# Substitutions in a nanobody against a Ferrimicrobium ATP-binding protein

The target was an ATP-binding protein from Ferrimicrobium, possibly a single domain of it.

Target sequence: MEIRIGLGDAMREIEVEMDEGTDQAKVIDEFSKAQAAKESLWWLTDRKGKKVGVPVDKILFIEVGPNKEQRKVGFSA

Starting nanobody, numbered sequentially along the chain: QVQLQESGGGLVQPGGSLRLSCAASGDISGSYALGWYRQSPGKQRELVATIFRDGVTGHVYSVKGRFTISRENAKNAWYLQMNSLKPEDTGVYYCHALLSPYRESWGQGTQVTVSS

Predicted structure:
């Protein structure tokens, strides 16, 4: 799943191809927790296992791709 | 327990607009995230848009530039303005509140149908 993160300095976006275990709910949950804990960086793991640290206070928006097309067990509300 | 009630769904032609509203029975100002999800027949529920507690927004790529989420803490409500609607936007739209890291609430769903 690809995500795009819009930063507060104009015209900058970060694109990350997320690890296979990532879905929309996980992204929303993880970012909301980082923000509430007032962490300086939101740590993401890309599909190659690289850690990407994004400054939480610079984020204006998060754009998420669709969930994987395969059926999911235990991830529906 | 916070209860959520959607309104504003209905039938609309392609290119049309709808505004969905979610009213909460209690205070939502401290919620981690407030959102809208949708489910089409035979598909999984998917994110449409969300707004986080400090005003950061999230959305799926397919609604970029067409849908806008907003919130009114004083009214315990949030909204989804849907413009330039397409047939693929058809589905049941649910409002969702992530009240804390492990506590969430869902609405009952409102039907949105985009068809000529």
């Amino acid at each position: 799943m690809e995500i795009r993160i819009g930063l507060g300095d104009a015209m900058r976006e970060i694109e990350v191809e997320m690890d296979e275990g990532t879905d929309q709910a996980k992204v929303i949950d993880e970012f909301s927790k980082a923000q509430a804990a007032k962490e300086s960086l939101w740590w993401l793991t890309d599909r190659k296992g690289k850690k990407v640290g994004v400054p939480v206070d610079k984020i204006l928006f998060i754009e998420v791709g669709p969930n994987k097309e395969q059926r999911k067990v235990g991830f529906s509300a | 327990q916070v209860q959520l009630q959607e309104s504003g769904g209905g039938l609309v032609q392609p290119g049309g607009s709808l505004r969905l509203s979610c009213a909460a029975s209690g205070d939502i100002s401290g919620s981690y995230a407030l959102g809208w999800y949708r489910q089409s027949p035979g598909k999984q529920r998917e994110l449409v848009a969300t707004i986080f507690r400090d005003g950061v927004t999230g959305h799926v790529y397919s609604v970029k530039g067409r849908f806008t989420i907003s919130r009114e803490n004083a009214k315990n409500a949030w909204y989804l303005q849907m413009n330039s609607l397409k047939p693929e936007d058809t589905g049941v739209y649910y409002c969702h509140a992530l009240l804390s890291p492990y506590r969430e609430s869902w609405g009952q769903g409102t039907q949105v149908t985009v068809s000529s």

All structures and all effects of substitutions were predicted by computation, not measured.

## 1. Gly58Leu and Ser100Arg

The binder's Gly58, in CDR2, grazed target Ile62, while Ser100, in CDR3, had no lasting contact. Once Gly58Leu and Ser100Arg were introduced, predicted binding became far weaker, and the starting design remained the current lead. The mutant could not be placed reliably on the target, so its contacts offered no explanation.

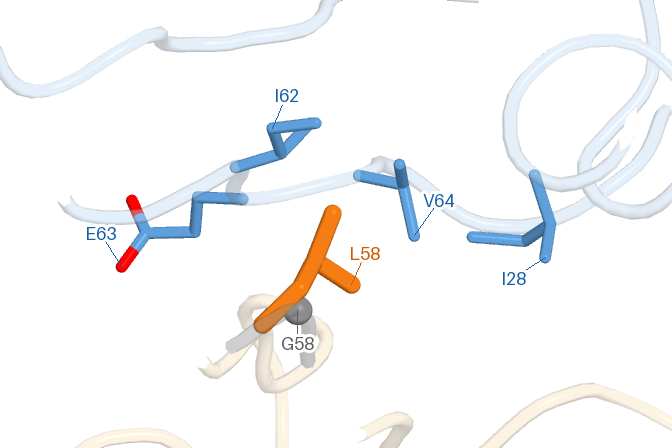
Gly58Leu overlaid on the earlier pose, with the old residue gray, the new one orange, and target Ile28, Ile62, Glu63 and Val64 blue. Throughout, dashed lines are the polar contacts of just the one model drawn; only those that persist from model to model count as bonds in the text.

## 2. Tyr32Leu

In the binder's CDR1, Tyr32 lay against Ser32, Lys33 and Ala36 of a target helix. The Tyr32Leu mutant showed a loss of predicted affinity and was dropped. No dependable complex emerged, but in this background the smaller leucine may have covered the helix less well than the ring.

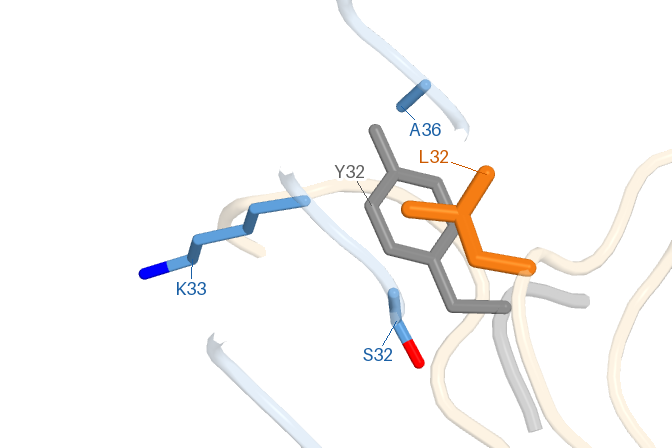
Tyr32Leu beside target Ser32, Lys33 and Ala36.

## 3. Asp54Gly, Ser100Arg and Pro101Gly

The binder's Asp54, in CDR2, rested on target Gln35. In CDR3, Ser100 had no steady partner and Pro101 brushed target Asp29 and Lys33. The binder with all three substitutions was a stronger predicted hit and became the current lead.

None of the new residues held a contact, but target Lys33 now lay against binder Tyr102 instead of Tyr32. The glycines may have let the loops settle differently, although no single substitution could be credited.

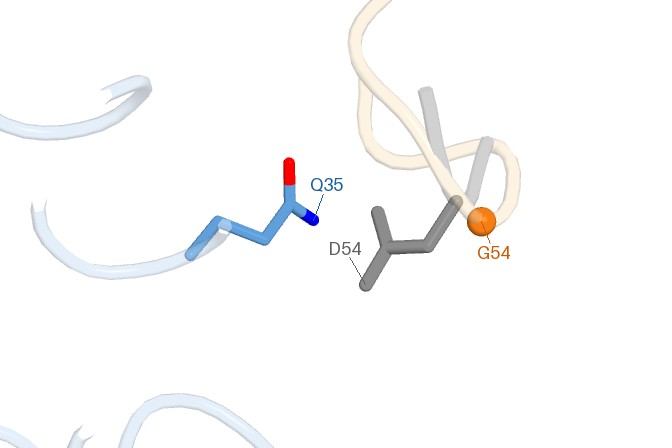
Asp54Gly beside target Gln35.

## 4. His59Val

The binder's His59, in CDR2, formed backbone hydrogen bonds with Ile62 and Val64 of a target strand, and both touched and hydrogen-bonded to target Glu63. The His59Val mutant was predicted to associate far less readily than the current lead and was discarded. Its position on the target was uncertain. Valine can make the same backbone bonds, so the loss probably involved the side chain, now shorter and nonpolar beside a glutamate.

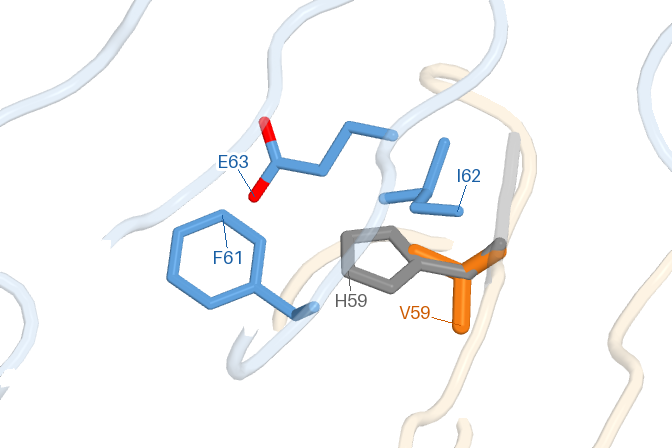
His59Val beside target Phe61, Ile62 and Glu63.

## 5. Leu98Asp

Leu98, in the binder's CDR3, lightly touched target Asp29 and Ser32. Leu98Asp gave a far worse predicted binder, and the current lead stood. No reliable arrangement was found, but a carboxylate here would plausibly be repelled by target Asp29.

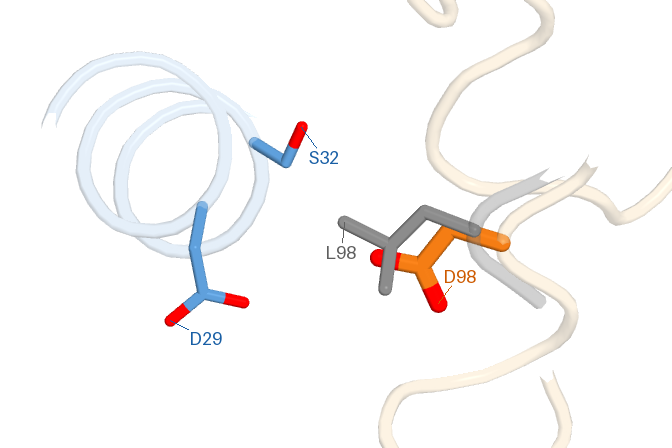
Leu98Asp beside target Asp29 and Ser32.

## 6. Thr50Arg, Phe52Leu and Thr57Ile

In the binder's CDR2, Thr50 contacted target Ile28, Phe52 sat against target Ile28, Phe31 and Ile62, and Thr57 paired its backbone with target Leu60 and Ile62. With the three substitutions in place, modelled binding became much weaker, and none was kept. The binding geometry was unresolved. Adding a charge beside this hydrophobic patch and removing a ring from it were both possible causes.

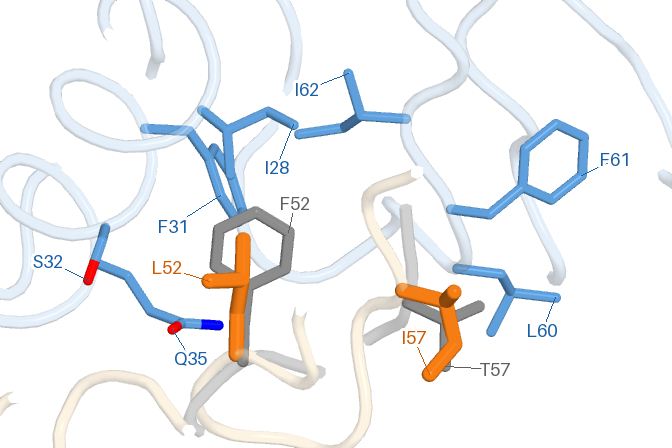
Phe52Leu and Thr57Ile near target Ile28, Phe31, Leu60 and Ile62.

## 7. Thr50Glu, Gly58Phe and Tyr102Val

The binder's Thr50 met target Ile28, Gly58 skimmed target Ile62, and Tyr102 leaned on target Lys33. This mutant suffered a large loss of predicted affinity and was set aside. Without a trustworthy complex the causes could not be separated, although position 50 had again received a charge next to a nonpolar target residue.

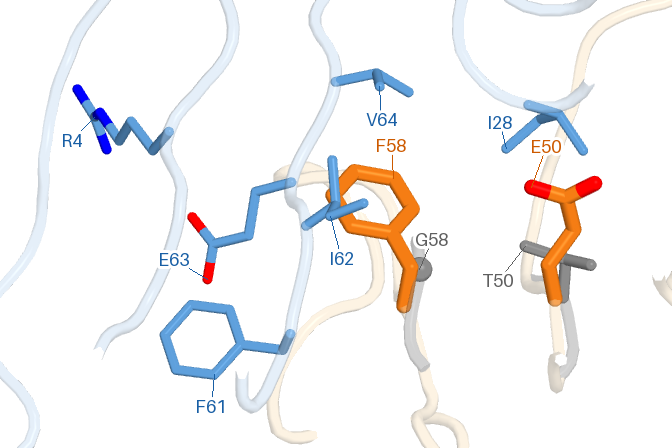
Gly58Phe and Thr50Glu overlaid on the earlier pose, near target Ile28, Ile62 and Val64.

## 8. Val56Tyr

The binder's Val56, in CDR2, nestled against target Phe31 and Ile59. The binder with Val56Tyr was a far weaker predicted hit than the current lead, which was retained. It adopted no clear position on the target. Tyrosine was probably too large for a site that accommodated valine.

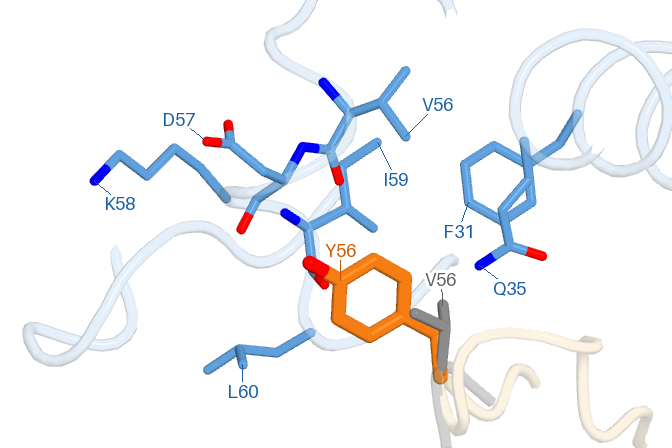
Binder Val56Tyr overlaid on the earlier pose, near target Phe31, Gln35, Ile59 and Leu60.

## 9. Arg100Ser

The binder's Arg100 had no persistent target contact, and Arg100Ser restored the starting residue. The mutant was expected to associate about as readily as the current lead, which kept its arginine. Serine found no partner either. This suggested that the gain in mutant 3 came from Asp54Gly, Pro101Gly or both.

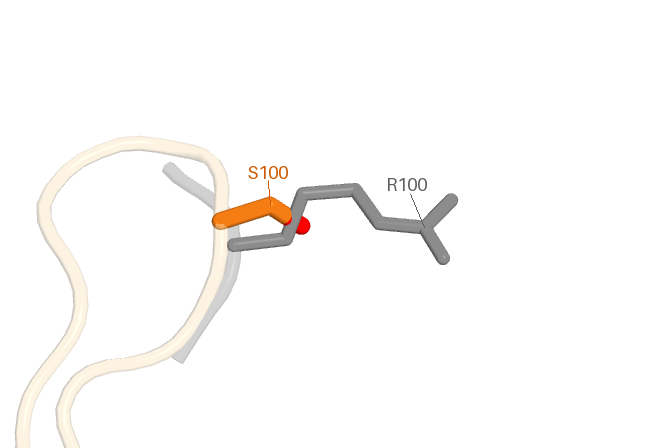
Arg100Ser, with no target residue near enough to be drawn.

## 10. Phe52Ile, Tyr102Trp and Glu104Gln

The binder's Phe52 covered target Ile28, Phe31 and Ile62. In CDR3, Tyr102 touched target Lys33 and Glu104 had no regular partner. The three substitutions made a much worse binder in the prediction and were not carried forward. No credible complex was obtained. Losing the ring at position 52 was a reasonable suspect, but it was not tested alone.

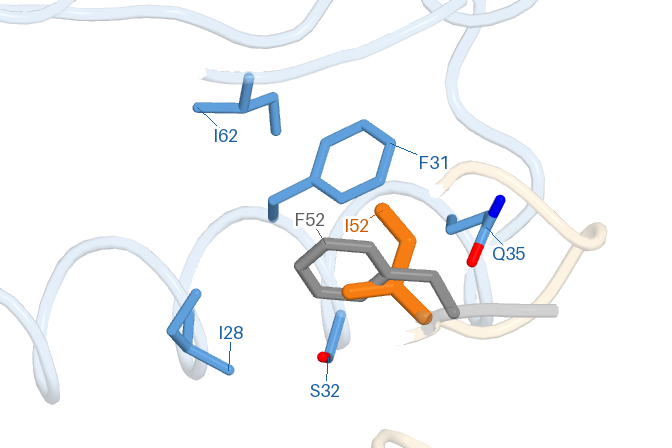
Phe52Ile overlaid on the earlier pose, near target Ile28, Phe31 and Ile62.

## 11. Tyr32Ile, Val56Thr and Leu98Phe

In the current lead, Tyr32 contacted target Ala36, Val56 met target Phe31 and Ile59, and Leu98 just reached target Asp29 and Ser32. Once all three were replaced, computed binding became far weaker, and the mutant was dropped. Its contacts could not be established. Threonine would put a hydroxyl against nonpolar side chains, though either other substitution might also have contributed.

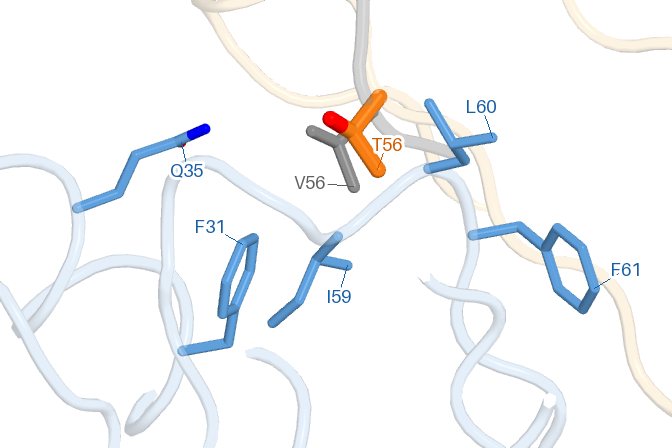
Val56Thr overlaid on the earlier pose, near target Phe31, Gln35 and Ile59.

## 12. Phe52Trp and Gly58Asn

The binder's Phe52 rested on target Ile28, Phe31 and Ile62, with Gly58 at the fringe of that same Ile62. The double mutant showed a steep fall in predicted affinity, leaving the current lead unchanged. It could not be positioned with confidence. Tryptophan may have crowded the hydrophobic patch, or asparagine may have been too polar for it.

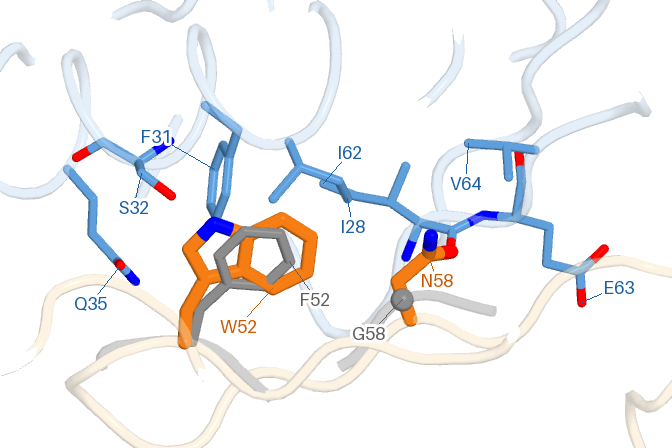
Phe52Trp and Gly58Asn overlaid on the earlier pose, near target Ile28, Phe31, Ile62 and Val64.

## 13. Phe52Tyr

Phe52Tyr added only a hydroxyl to the binder ring that faced target Ile28, Phe31 and Ile62. The resulting binder was a far weaker predicted hit than the current lead and was rejected. Although no reliable structure resulted, this single substitution showed how sensitive the position was. The site probably lacked either room or a hydrogen-bond partner for the hydroxyl.

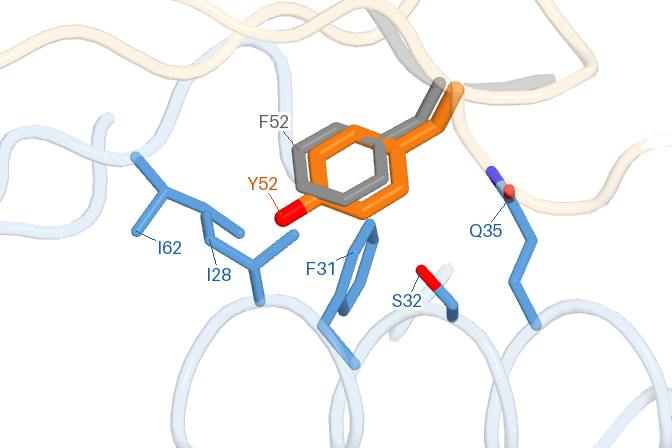
Phe52Tyr beside target Ile28, Phe31, Ser32, Gln35 and Ile62.

## 14. Tyr32Leu and Tyr102Glu

The binder's Tyr32 lay against target Ala36, and its Tyr102 against target Lys33. The mutant carrying Tyr32Leu and Tyr102Glu was predicted to associate more readily and became the current lead.

Glu102 formed a salt bridge with target Lys33, while Leu32 only brushed target Ser32, Gln35 and Ala36. The charge pair was a plausible source of the gain, since Tyr32Leu alone had been unfavorable in mutant 2. However, Tyr32 had since lost its contact with target Lys33, so that comparison did not isolate either substitution.

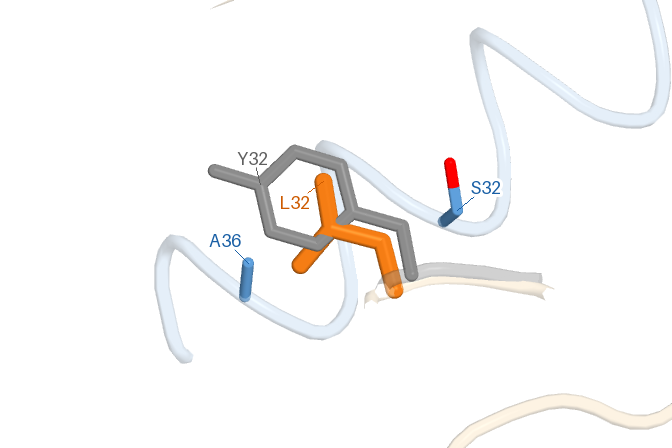
Tyr32Leu beside target Ser32 and Ala36.

## 15. Gly58Leu

The binder's Gly58 still made only glancing contact with target Ile62. Gly58Leu gave a far better predicted binder, which took over as the current lead.

Leucine packed against target Ile62 and Val64, probably burying nonpolar surface that glycine had left uncovered. Binder Val56 also reached target Ile62, and framework Tyr61 reached target Glu2. Hydrogen bonds were lost from binder Leu47, Thr57 and His59 to target Gln24, Leu60 and Glu63, respectively, but the packing apparently outweighed them.

Mutant 1 had also carried Leu58 and Arg100, with the opposite result. The differences at binder positions 32, 54, 101 and 102 evidently mattered, though the contacts did not show how.

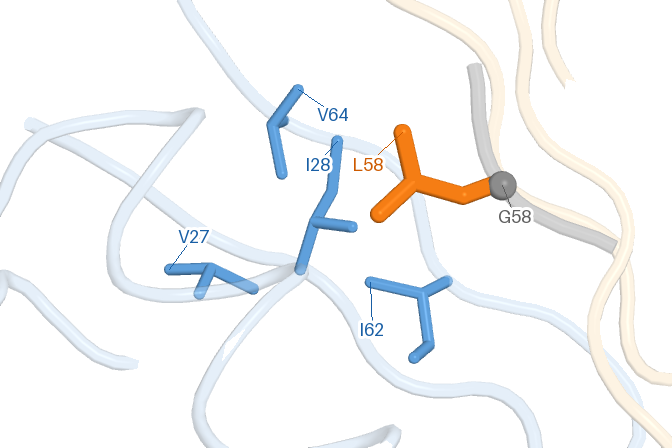
Gly58Leu beside target Val27, Ile28, Ile62 and Val64.

## 16. Leu58Ala and Glu102Asp

The binder's Leu58 covered target Ile62 and Val64, and Glu102 paired with target Lys33. Once both side chains were shortened, predicted binding became weaker, and the current lead was kept.

Ala58 reached only target Ile62. Asp102 preserved the salt bridge but sat near the like charge of target Asp29. Binder Leu47 and His59 regained their hydrogen bonds, while Val56, Val60 and Tyr61 lost contact with target Ile62, Val64 and Glu2, respectively. Reduced packing, repulsion or both could have explained the decline.

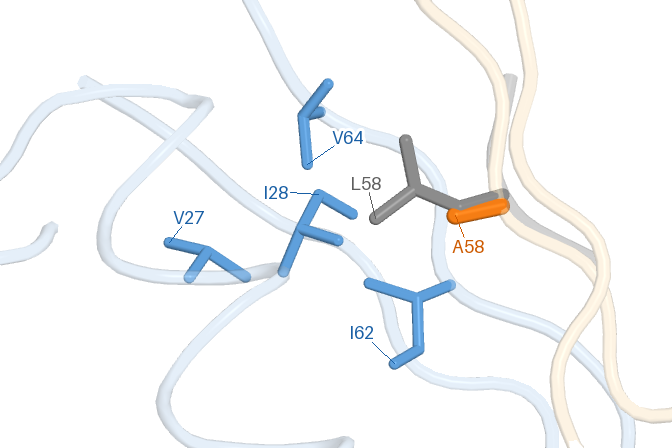
Leu58Ala beside target Val27, Ile28, Ile62 and Val64.

## 17. Val56Ile and Leu58Phe

The binder's Val56 touched target Phe31, Ile59 and Ile62, alongside Leu58 on target Ile62 and Val64. Enlarging both brought a large loss of predicted affinity, and neither substitution was retained.

Phe58 extended its contacts to target Val27 and Ile28, and binder Tyr61 gained a hydrogen bond to target Arg4, but Ile56 no longer met target Ile62. These contacts did not readily explain so large a loss. The added bulk may have strained the fit.

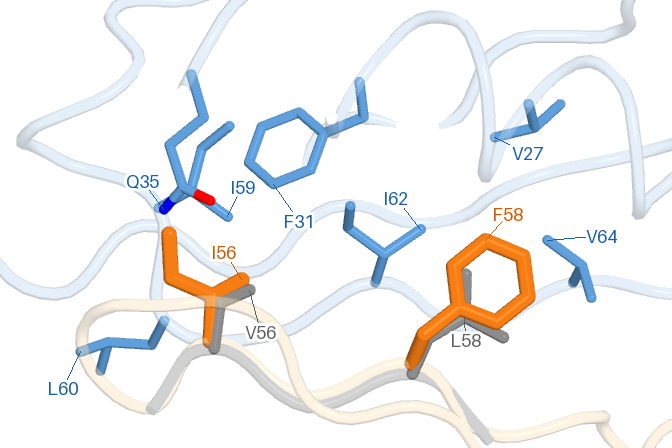
Val56Ile and Leu58Phe near target Val27, Phe31, Ile59, Ile62 and Val64.

## 18. Phe52Leu, Val56Asn and Leu58Val

In the current lead, Phe52 contacted target Ile28, Phe31 and Ser32, while Val56 and Leu58 together covered target Phe31, Ile59, Ile62 and Val64. The binder with all three replaced was a much weaker predicted hit and was discarded.

Leu52 kept only target Phe31. Asn56 touched target Phe31 and Leu60 and hydrogen-bonded to target Gln35 and the Ile59 backbone, while Val58 met target Ile28, Ile62 and Val64. The new polar bonds probably failed to make up for the lost ring and the cost of stripping water from an amide.

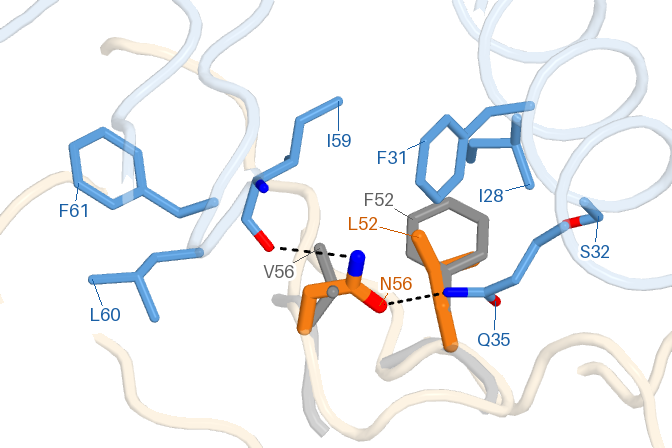
Val56Asn and Phe52Leu near target Ile28, Phe31, Gln35, Ile59 and Leu60.

## The best design and what the target wants

Mutant 15 was the best design overall, predicted to bind far better than the start. It carried Tyr32Leu, Asp54Gly, Gly58Leu, Ser100Arg, Pro101Gly and Tyr102Glu.

Final sequence: QVQLQESGGGLVQPGGSLRLSCAASGDISGSLALGWYRQSPGKQRELVATIFRGGVTLHVYSVKGRFTISRENAKNAWYLQMNSLKPEDTGVYYCHALLRGERESWGQGTQVTVSS

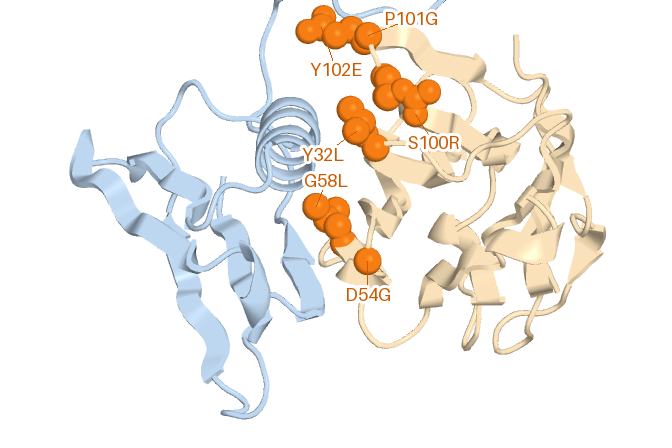
The final complex, with the target pale blue, the binder pale orange and the side chains that differ from the start as orange spheres.

The predictions favored an interface carried by CDR2 and the adjoining framework. Binder Thr57, His59 and Tyr61 paired their backbones with the target strand at Ile62 and Val64, and binder Lys64 formed a salt bridge with target Glu63. The hydrophobic surface spanning target Ile28, Phe31, Ile59, Ile62 and Val64 was best matched by phenylalanine at binder position 52, valine at 56 and leucine at 58, although that leucine helped only after other loop substitutions.

At the rim, the predictions favored glutamate at binder position 102 facing target Lys33, introduced together with Leu32, and glycine at 54, 101 or both. Position 100 accepted serine or arginine.

They argued against tyrosine at binder position 52 or 56, valine at 59 and aspartate at 98. Less directly, combined substitutions also argued against a charge at 50, other replacements of Phe52, and polar or bulkier side chains in place of Val56 and Leu58.